Shaping a nanobody against a TerB family protein

The binder covers a mostly helical surface, edged by loops, on a TerB family tellurite resistance protein from a Cyclobacteriaceae bacterium. All structures here are computed, and each verdict reflects a prediction about the interface rather than a measurement of affinity.

The target, possibly one domain of the protein, is: MEQNTYFDALLYLLRVIVYADGVFDEDEVRAIKDICKQEDVSEEYYGDFVSRTKGFSEKKMYQNGIDMIQECTLDEQLRTFAWLYKIAEVDGKVHVKEVRFLLYSLRHTDIEFAQVEKKAGELPAILV

The starting nanobody is: QVQLQESGGGLVQAGGSLRLSCAASGSTSRIKLTGWYRQAPGKEREFVAGIDILGGKVYADSVKGRFTISRDNDTVYLQMNSLKPEDTAVYYCAASVSGMSFDEEDFDYWGQGTQVTVSS

This is the structural model for those sequences.
Amino acid sequence: MEQNTYFDALLYLLRVIVYADGVFDEDEVRAIKDICKQEDVSEEYYGDFVSRTKGFSEKKMYQNGIDMIQECTLDEQLRTFAWLYKIAEVDGKVHVKEVRFLLYSLRHTDIEFAQVEKKAGELPAILV
Amino acid sequence: QVQLQESGGGLVQAGGSLRLSCAASGSTSRIKLTGWYRQAPGKEREFVAGIDILGGKVYADSVKGRFTISRDNDTVYLQMNSLKPEDTAVYYCAASVSGMSFDEEDFDYWGQGTQVTVSS
């Protein structure tokens, strides 16, 4: 399976945001599957990613995600954070822990929150 | 609290197939990972296969291509094809509510196990 820097960065951060609160949210799971479909991240690619990251701690997953996102283009970085933003509001409610995760992650980049909000408005709706 | 119940074990001839089931009950909405481990007499327990809430699947090298893990709601299945005598073991289902890796220490709940015996 040929590795893709953008796909890996996206998957690292998506997995961390979902697992961070310790509570299963069916809407969040469905949203991530929808995001993967829209970004052409196949089920096979995701399975390979999980296999390659077997045994990684949450801390390592996050560090890898942050390191790899910085290797992405600005547009790829914005798309990634915009998808994280859409996860944080997936059921029409703002999820405080996910917003805090997003804001903390942005401190590792030159991206402002307002840019993320604008980009999120330009991306396709999820859970349609 | 989560409870896990394995079923589907038994005696089968080499080359045969078995399907194990792991039914979860209790606070199942918190399960992030489900895995299968096995332990043969006199050996350490070893990882067999795992699945996360997003459907990502991981297999031990020894079973890759022969075993398939899947999930339907609160039940996780392990389809075991082309069974070998070396697959003889007690198979345990395990669930994690806090981990994101398939390390044995990250699994919080364990079933009682189901015996699989593969005769030559």

Numbering is sequential along each chain, not by an antibody scheme. Every swap is in the binder, and each variant is compared with the baseline, the best design so far. Initially, the binder's CDR1 loop lies by target Tyr19, CDR2 by target Arg15, Val29 and Tyr46, and CDR3 stretches from target Tyr19 to Gly55.

Swapping lysine 32 to methionine in CDR1 is predicted to be tolerated, with no clear gain. Methionine keeps lysine's packing against target Tyr19 and Gly22 and adds Phe24. Apparently the charge is dispensable, but another flexible chain offers little. The baseline stays.

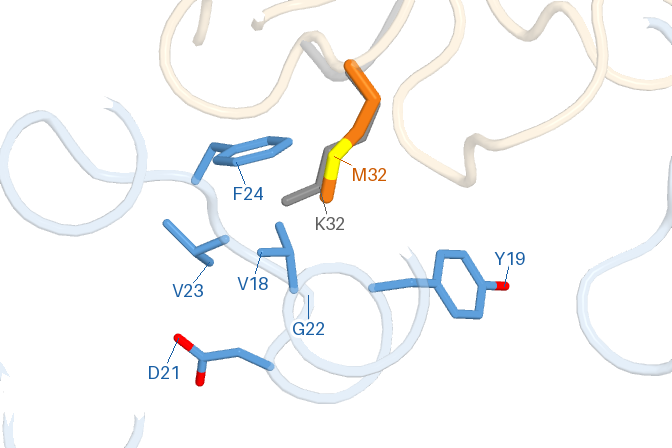
Lysine 32 to methionine near target Tyr19, Gly22 and Phe24, with the old side chain gray, the new one orange and target residues blue. Each close-up shows one of several predicted models, with close polar atoms joined by dashes; the text goes by what most predictions agree on, which may be fewer bonds.

With glycine 55 to leucine in CDR2, the modelled interface deteriorates sharply. The glycine has no lasting contact with the target, yet the variant cannot be placed reliably. The loop may need glycine's backbone freedom, or lack room for leucine.

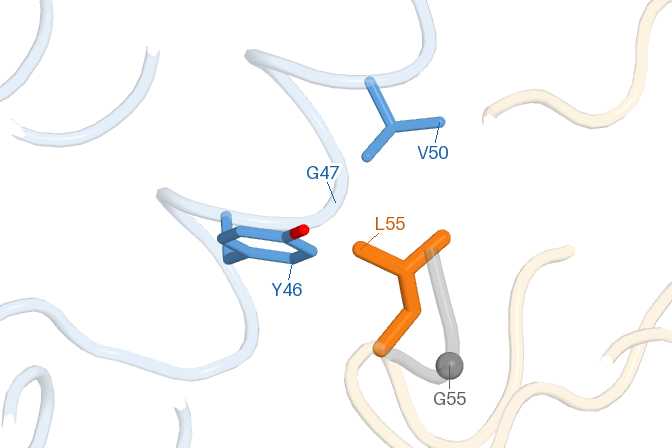
Glycine 55 to leucine near target Tyr46, Gly47 and Val50.

Lysine 32 to tyrosine is predicted to be advantageous and becomes the baseline. Tyrosine still lies against target Tyr19, though it loses Gly22. A rigid aromatic ring plausibly suits Tyr19 better than the flexible chains of lysine or methionine do.

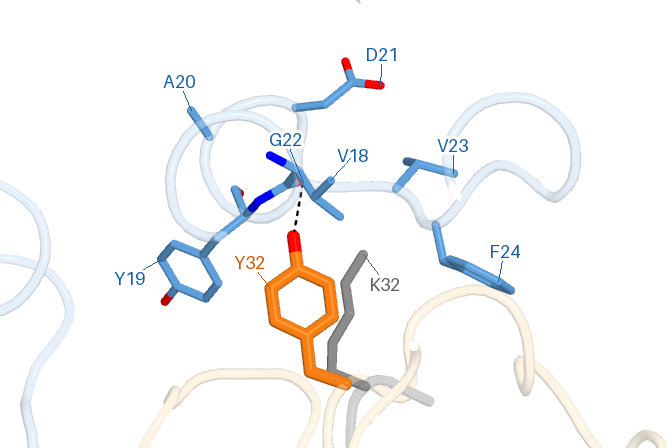
Lysine 32 to tyrosine near target Tyr19, Gly22 and Phe24.

Serine 29 to aspartate in CDR1 leaves predicted binding essentially unchanged. Serine's backbone hydrogen bonds to the backbone of target Phe24, whereas aspartate only grazes that residue. The bond seems to count for little here, and serine is kept.

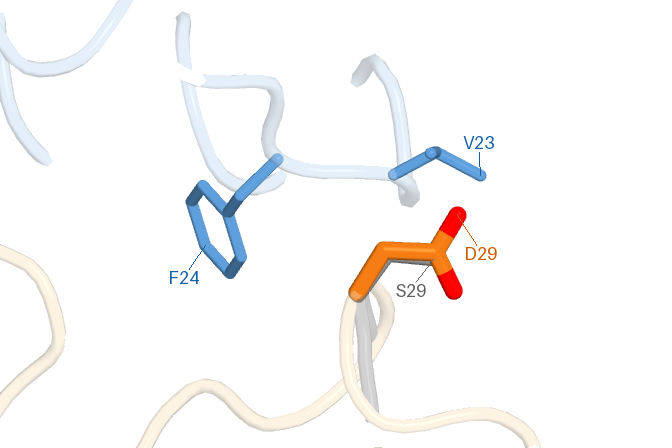
Serine 29 to aspartate beside target Val23 and Phe24.

Changing serine 101 to tyrosine in CDR3 is predicted to be severely damaging. Serine rests against target Gly55, while the variant has no dependable pose. A large ring probably cannot fit where the two chains run so close.

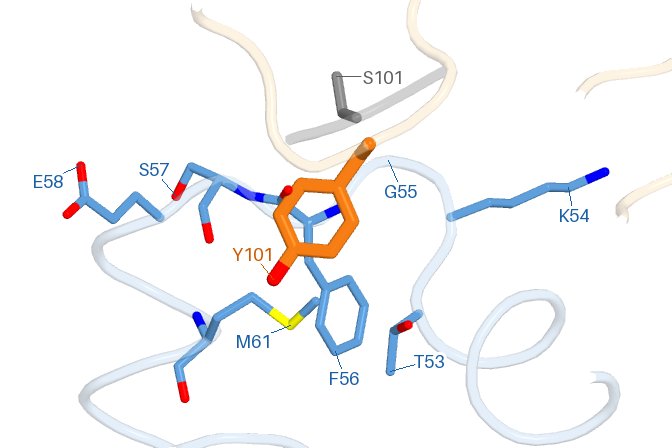
Serine 101 to tyrosine, overlaid on the baseline pose near target Lys54, Gly55 and Phe56.

The variant carrying aspartate 52 to phenylalanine in CDR2 ranks far worse. Aspartate forms a salt bridge with target Arg15 and both hydrogen bonds to and packs against Tyr46. Phenylalanine can supply neither polar interaction, which may explain why no convincing complex emerges.

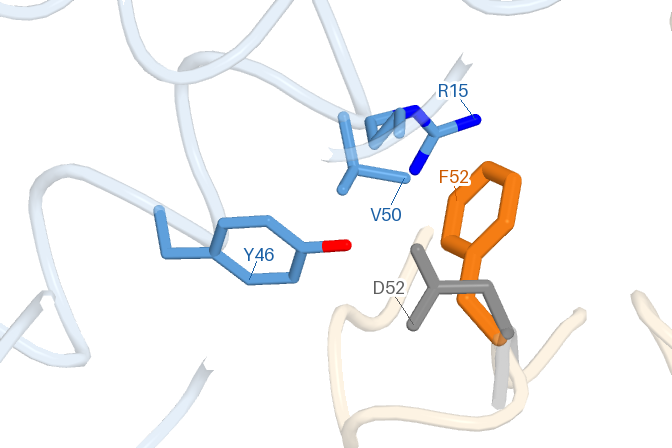
Aspartate 52 to phenylalanine, overlaid on the baseline pose near target Arg15, Tyr46 and Val50.

Serine 101 to histidine is predicted to bind much worse. Histidine extends serine's contact with target Gly55 to Lys54 and Phe56, and hydrogen bonds to the Phe56 backbone. Elsewhere, binder Ile53 gains packing on target Tyr19 and binder Phe102 a backbone hydrogen bond to target Lys54, but binder Arg71 nears the like-charged target Lys33. As with tyrosine, bulk may disturb the fit, and added contacts need not mean a better interface.

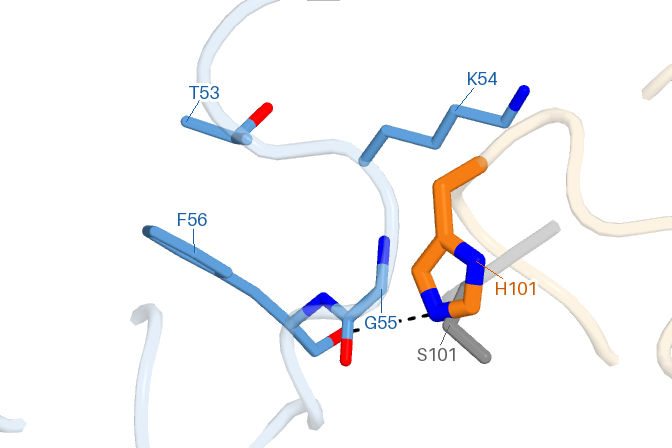
Serine 101 to histidine near target Lys54, Gly55 and Phe56.

When serine 101 to glycine is paired with aspartate 103 to asparagine in CDR3, the modelled interface improves. Gly101 replaces serine's packing with a hydrogen bond between its own backbone and that of target Gly55. Asn103 packs on that same target glycine and hydrogen bonds to its backbone, where aspartate hardly reached it. Binder Val58 loses touch with target Ser51. A closer approach to the target loop could explain the gain, though neither swap can be credited alone. Both enter the baseline.

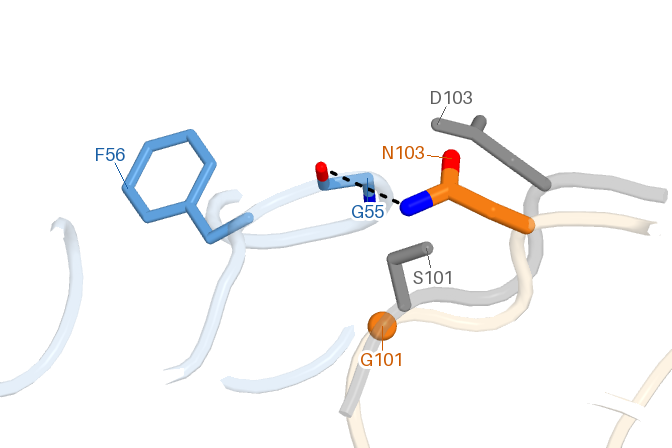
Serine 101 to glycine and aspartate 103 to asparagine beside target Gly55 and Phe56.

Predicted binding is reduced by serine 29 to phenylalanine. Serine only brushes target Phe24 in this baseline, and the new ring finds no stable partner. Binder Arg30 now packs on target Phe24, while binder Asn103 loses its packing on target Gly55, suggesting an unhelpful shift in the pose.

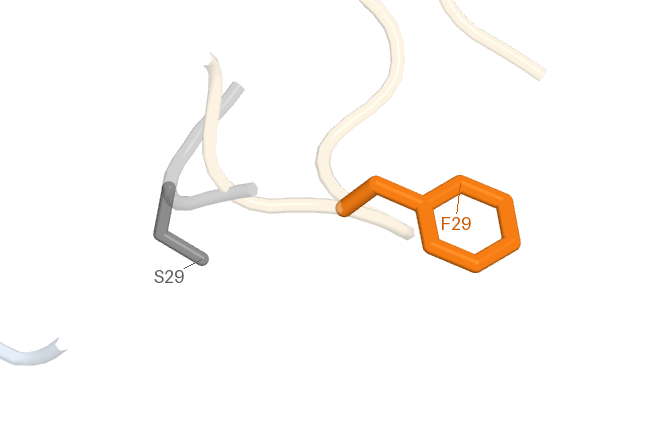
Serine 29 to phenylalanine, with the old binder overlaid on the new pose and no target residue close enough to draw.

Glycine 56 to serine in CDR2 ranks far worse. The glycine skims target Tyr46, Gly47 and Val50, and with serine the binder's placement becomes uncertain. Even a small side chain may crowd this helix or strain the binder's turn.

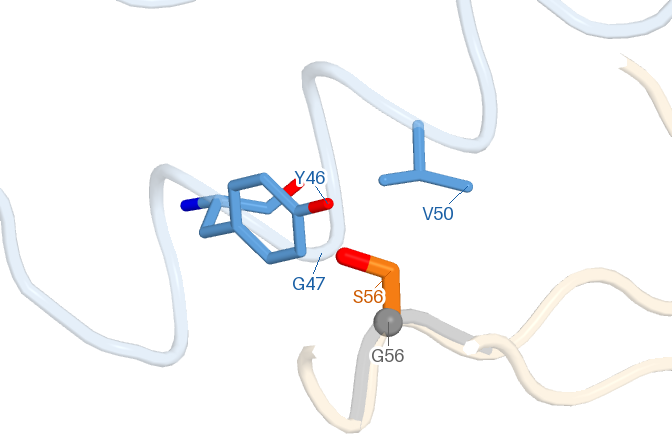
Glycine 56 to serine, overlaid on the baseline pose near target Tyr46, Gly47 and Val50.

Combining aspartate 52 to tyrosine with leucine 54 to isoleucine in CDR2 is predicted to be very damaging, and no reliable pose results. The swaps remove the charge that pairs with target Arg15 and reshape the side chain lying against target Val29, Ile32, Lys33 and Tyr46. The earlier phenylalanine swap makes position 52 a suspect, but isoleucine's share is unknown.

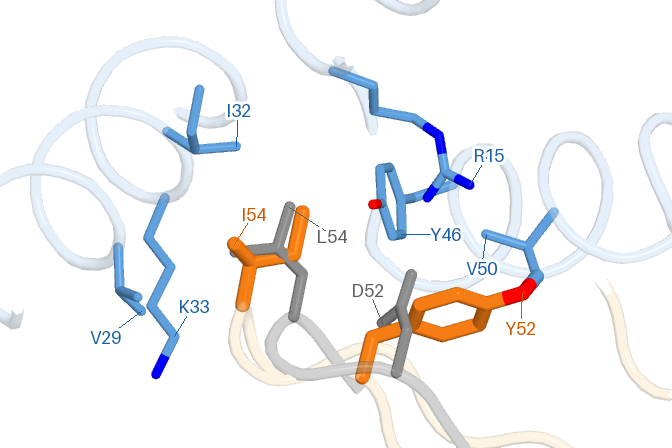
Aspartate 52 to tyrosine and leucine 54 to isoleucine near target Arg15, Val29, Ile32 and Tyr46.

Leucine 54 to valine, together with glycine 99 to serine in CDR3, greatly reduces predicted binding. No trustworthy complex forms in the model. Valine may fall short of leucine's contacts around target Val29 and Ile32, and serine adds bulk where glycine just meets target Tyr19. Either or both could be responsible.

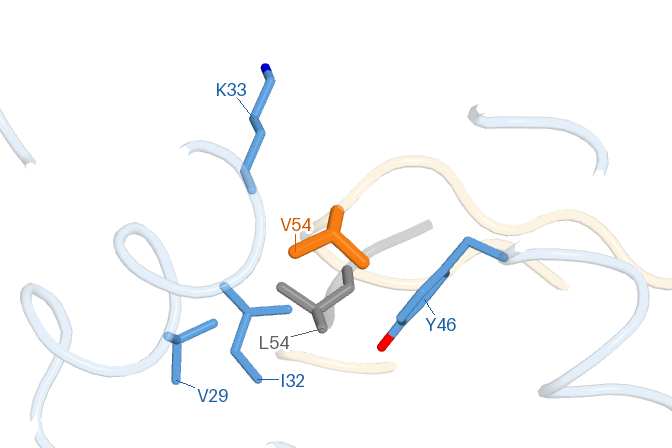
Leucine 54 to valine near target Val29, Ile32, Lys33 and Tyr46.

Leucine 54 to phenylalanine is predicted to bind better and is carried forward. The ring keeps leucine's contacts with target Val29, Ile32 and Tyr46, gives up Lys33 and reaches Val18. It appears to fill this hydrophobic pocket more completely.

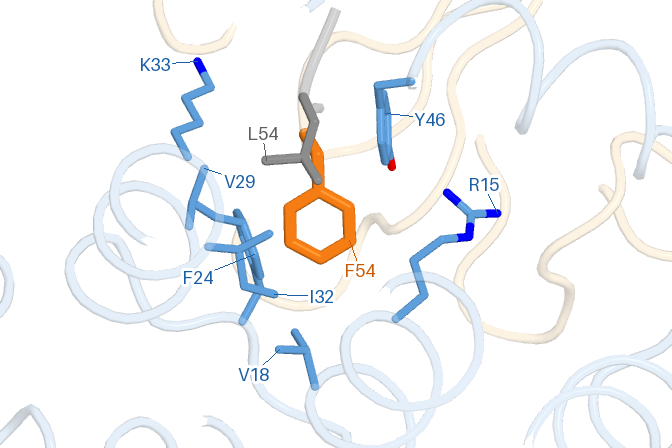
Leucine 54 to phenylalanine among target Val18, Val29, Ile32, Lys33 and Tyr46.

With aspartate 52 to glutamate, the design ranks far worse and lacks a credible pose. The charge is preserved, but the side chain is one methylene longer. Given the aromatic swaps too, engaging target Arg15 and Tyr46 seems to require both a carboxylate and aspartate's short reach.

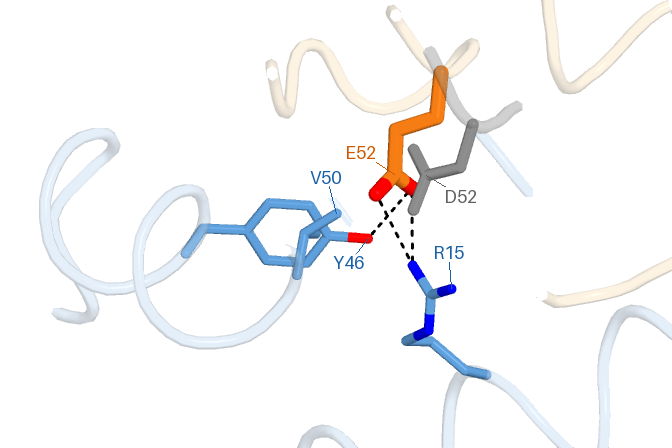
Aspartate 52 to glutamate near target Arg15, Tyr46 and Val50.

The modelled interface deteriorates greatly on swapping phenylalanine 54 to tyrosine. Phenylalanine nestles among target Val18, Val29, Ile32 and Tyr46, whereas the variant has no settled placement. The added hydroxyl may be too long for the pocket, or costly to bury without a partner.

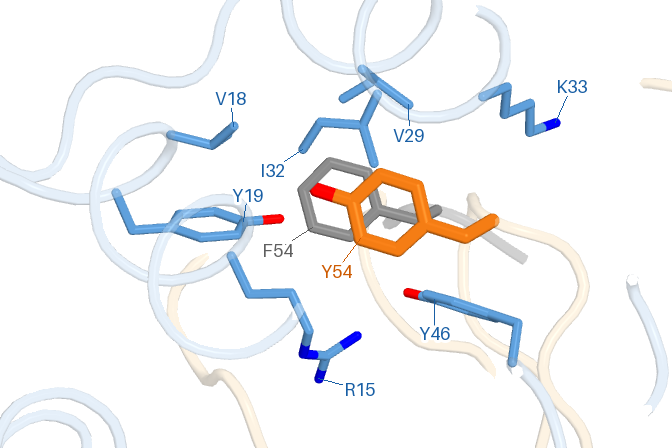
Phenylalanine 54 to tyrosine near target Val18, Val29, Ile32 and Tyr46.

Phenylalanine 54 to valine is predicted to bind far worse, with no reliable pose. Valine is nonpolar but short and branched near the backbone, so it probably cannot span the pocket from target Val18 to Tyr46. This swap alone could therefore account for the earlier result with serine 99.

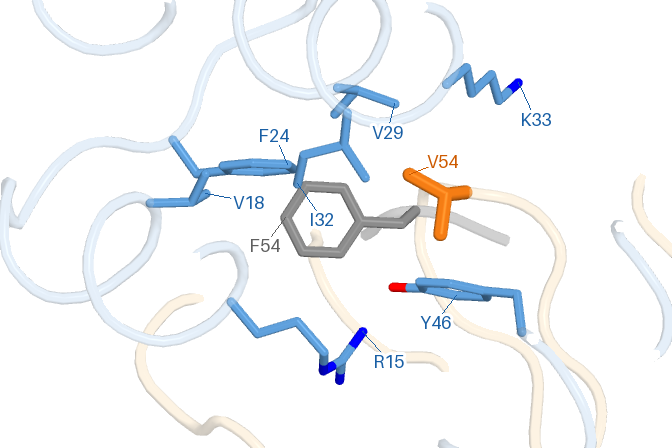
Phenylalanine 54 to valine near target Val18, Val29, Ile32 and Tyr46.

Tyrosine 32 to phenylalanine improves predicted binding and joins the baseline. By this stage, tyrosine packs on target Tyr19 and hydrogen bonds to the backbone of Arg15. Phenylalanine forgoes that bond and packs against Arg15, Tyr19 and Phe24. The ring seems to be what matters, and it may seat better without a hydroxyl.

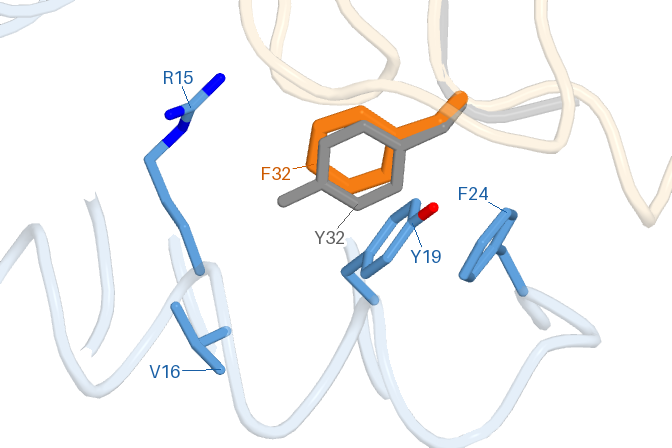
Tyrosine 32 to phenylalanine near target Arg15, Tyr19 and Phe24.

Making glycine 56 to glutamine alongside glycine 99 to aspartate is predicted to be highly damaging. In the baseline, binder Gly56 lightly touches target Tyr46 and Val50, and the backbone of binder Gly99 hydrogen bonds to target Tyr19. The variant cannot be placed with confidence. Crowding at position 56 would agree with the serine result there, but the effect of position 99 remains unresolved.

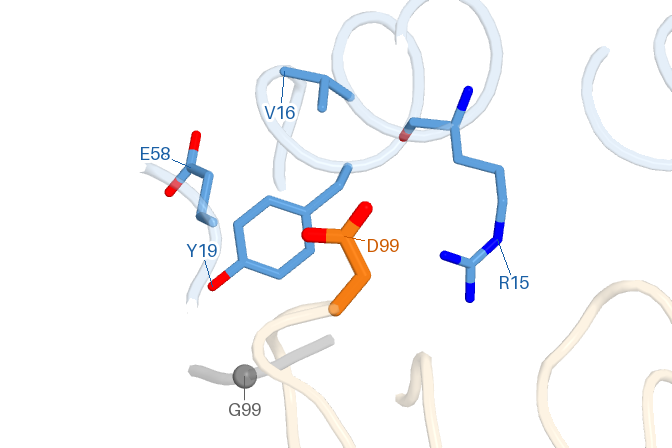
Glycine 99 to aspartate, overlaid on the baseline pose near target Arg15, Val16, Tyr19 and Glu58.

The best design carries lysine 32 to phenylalanine, leucine 54 to phenylalanine, serine 101 to glycine and aspartate 103 to asparagine. It ranks far better than the start, and its interface is predicted with confidence.

Its sequence is: QVQLQESGGGLVQAGGSLRLSCAASGSTSRIFLTGWYRQAPGKEREFVAGIDIFGGKVYADSVKGRFTISRDNDTVYLQMNSLKPEDTAVYYCAASVSGMGFNEEDFDYWGQGTQVTVSS

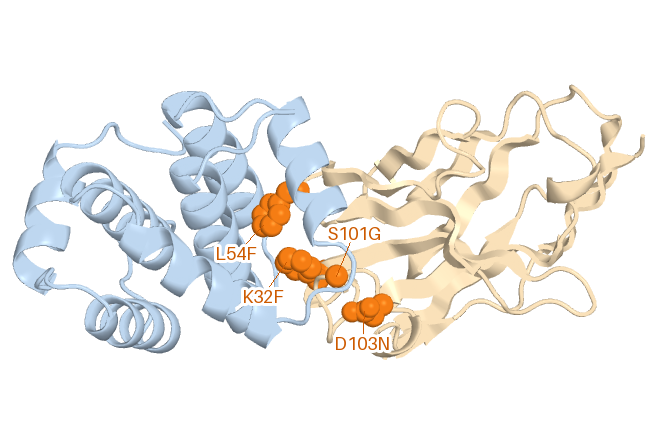
The final complex, with the target pale blue, the binder pale orange and side chains that differ from the start as orange spheres.

The predictions favor a binder that sets two nonpolar rings beside a precisely placed charge. Phe54 fills the pocket of target Val18, Val29, Ile32 and Tyr46, Phe32 lies against target Arg15, Tyr19 and Phe24, and Asp52 engages target Arg15 and Tyr46. Along the backbone of target Gly55, they favor the binder's Gly101 and Asn103 as a pair. Binder Met100 also packs around target Tyr19 and Met61, and binder Phe47, Val58 and Phe102 against target Lys54, though none of these was varied.

The predictions weigh against lengthening Asp52 or making it aromatic, against tyrosine or valine at binder position 54, and against rings at binder positions 29 and 101. They favor keeping the binder's Gly55 and Gly56, and, more tentatively, Gly99, which was only ever swapped in company.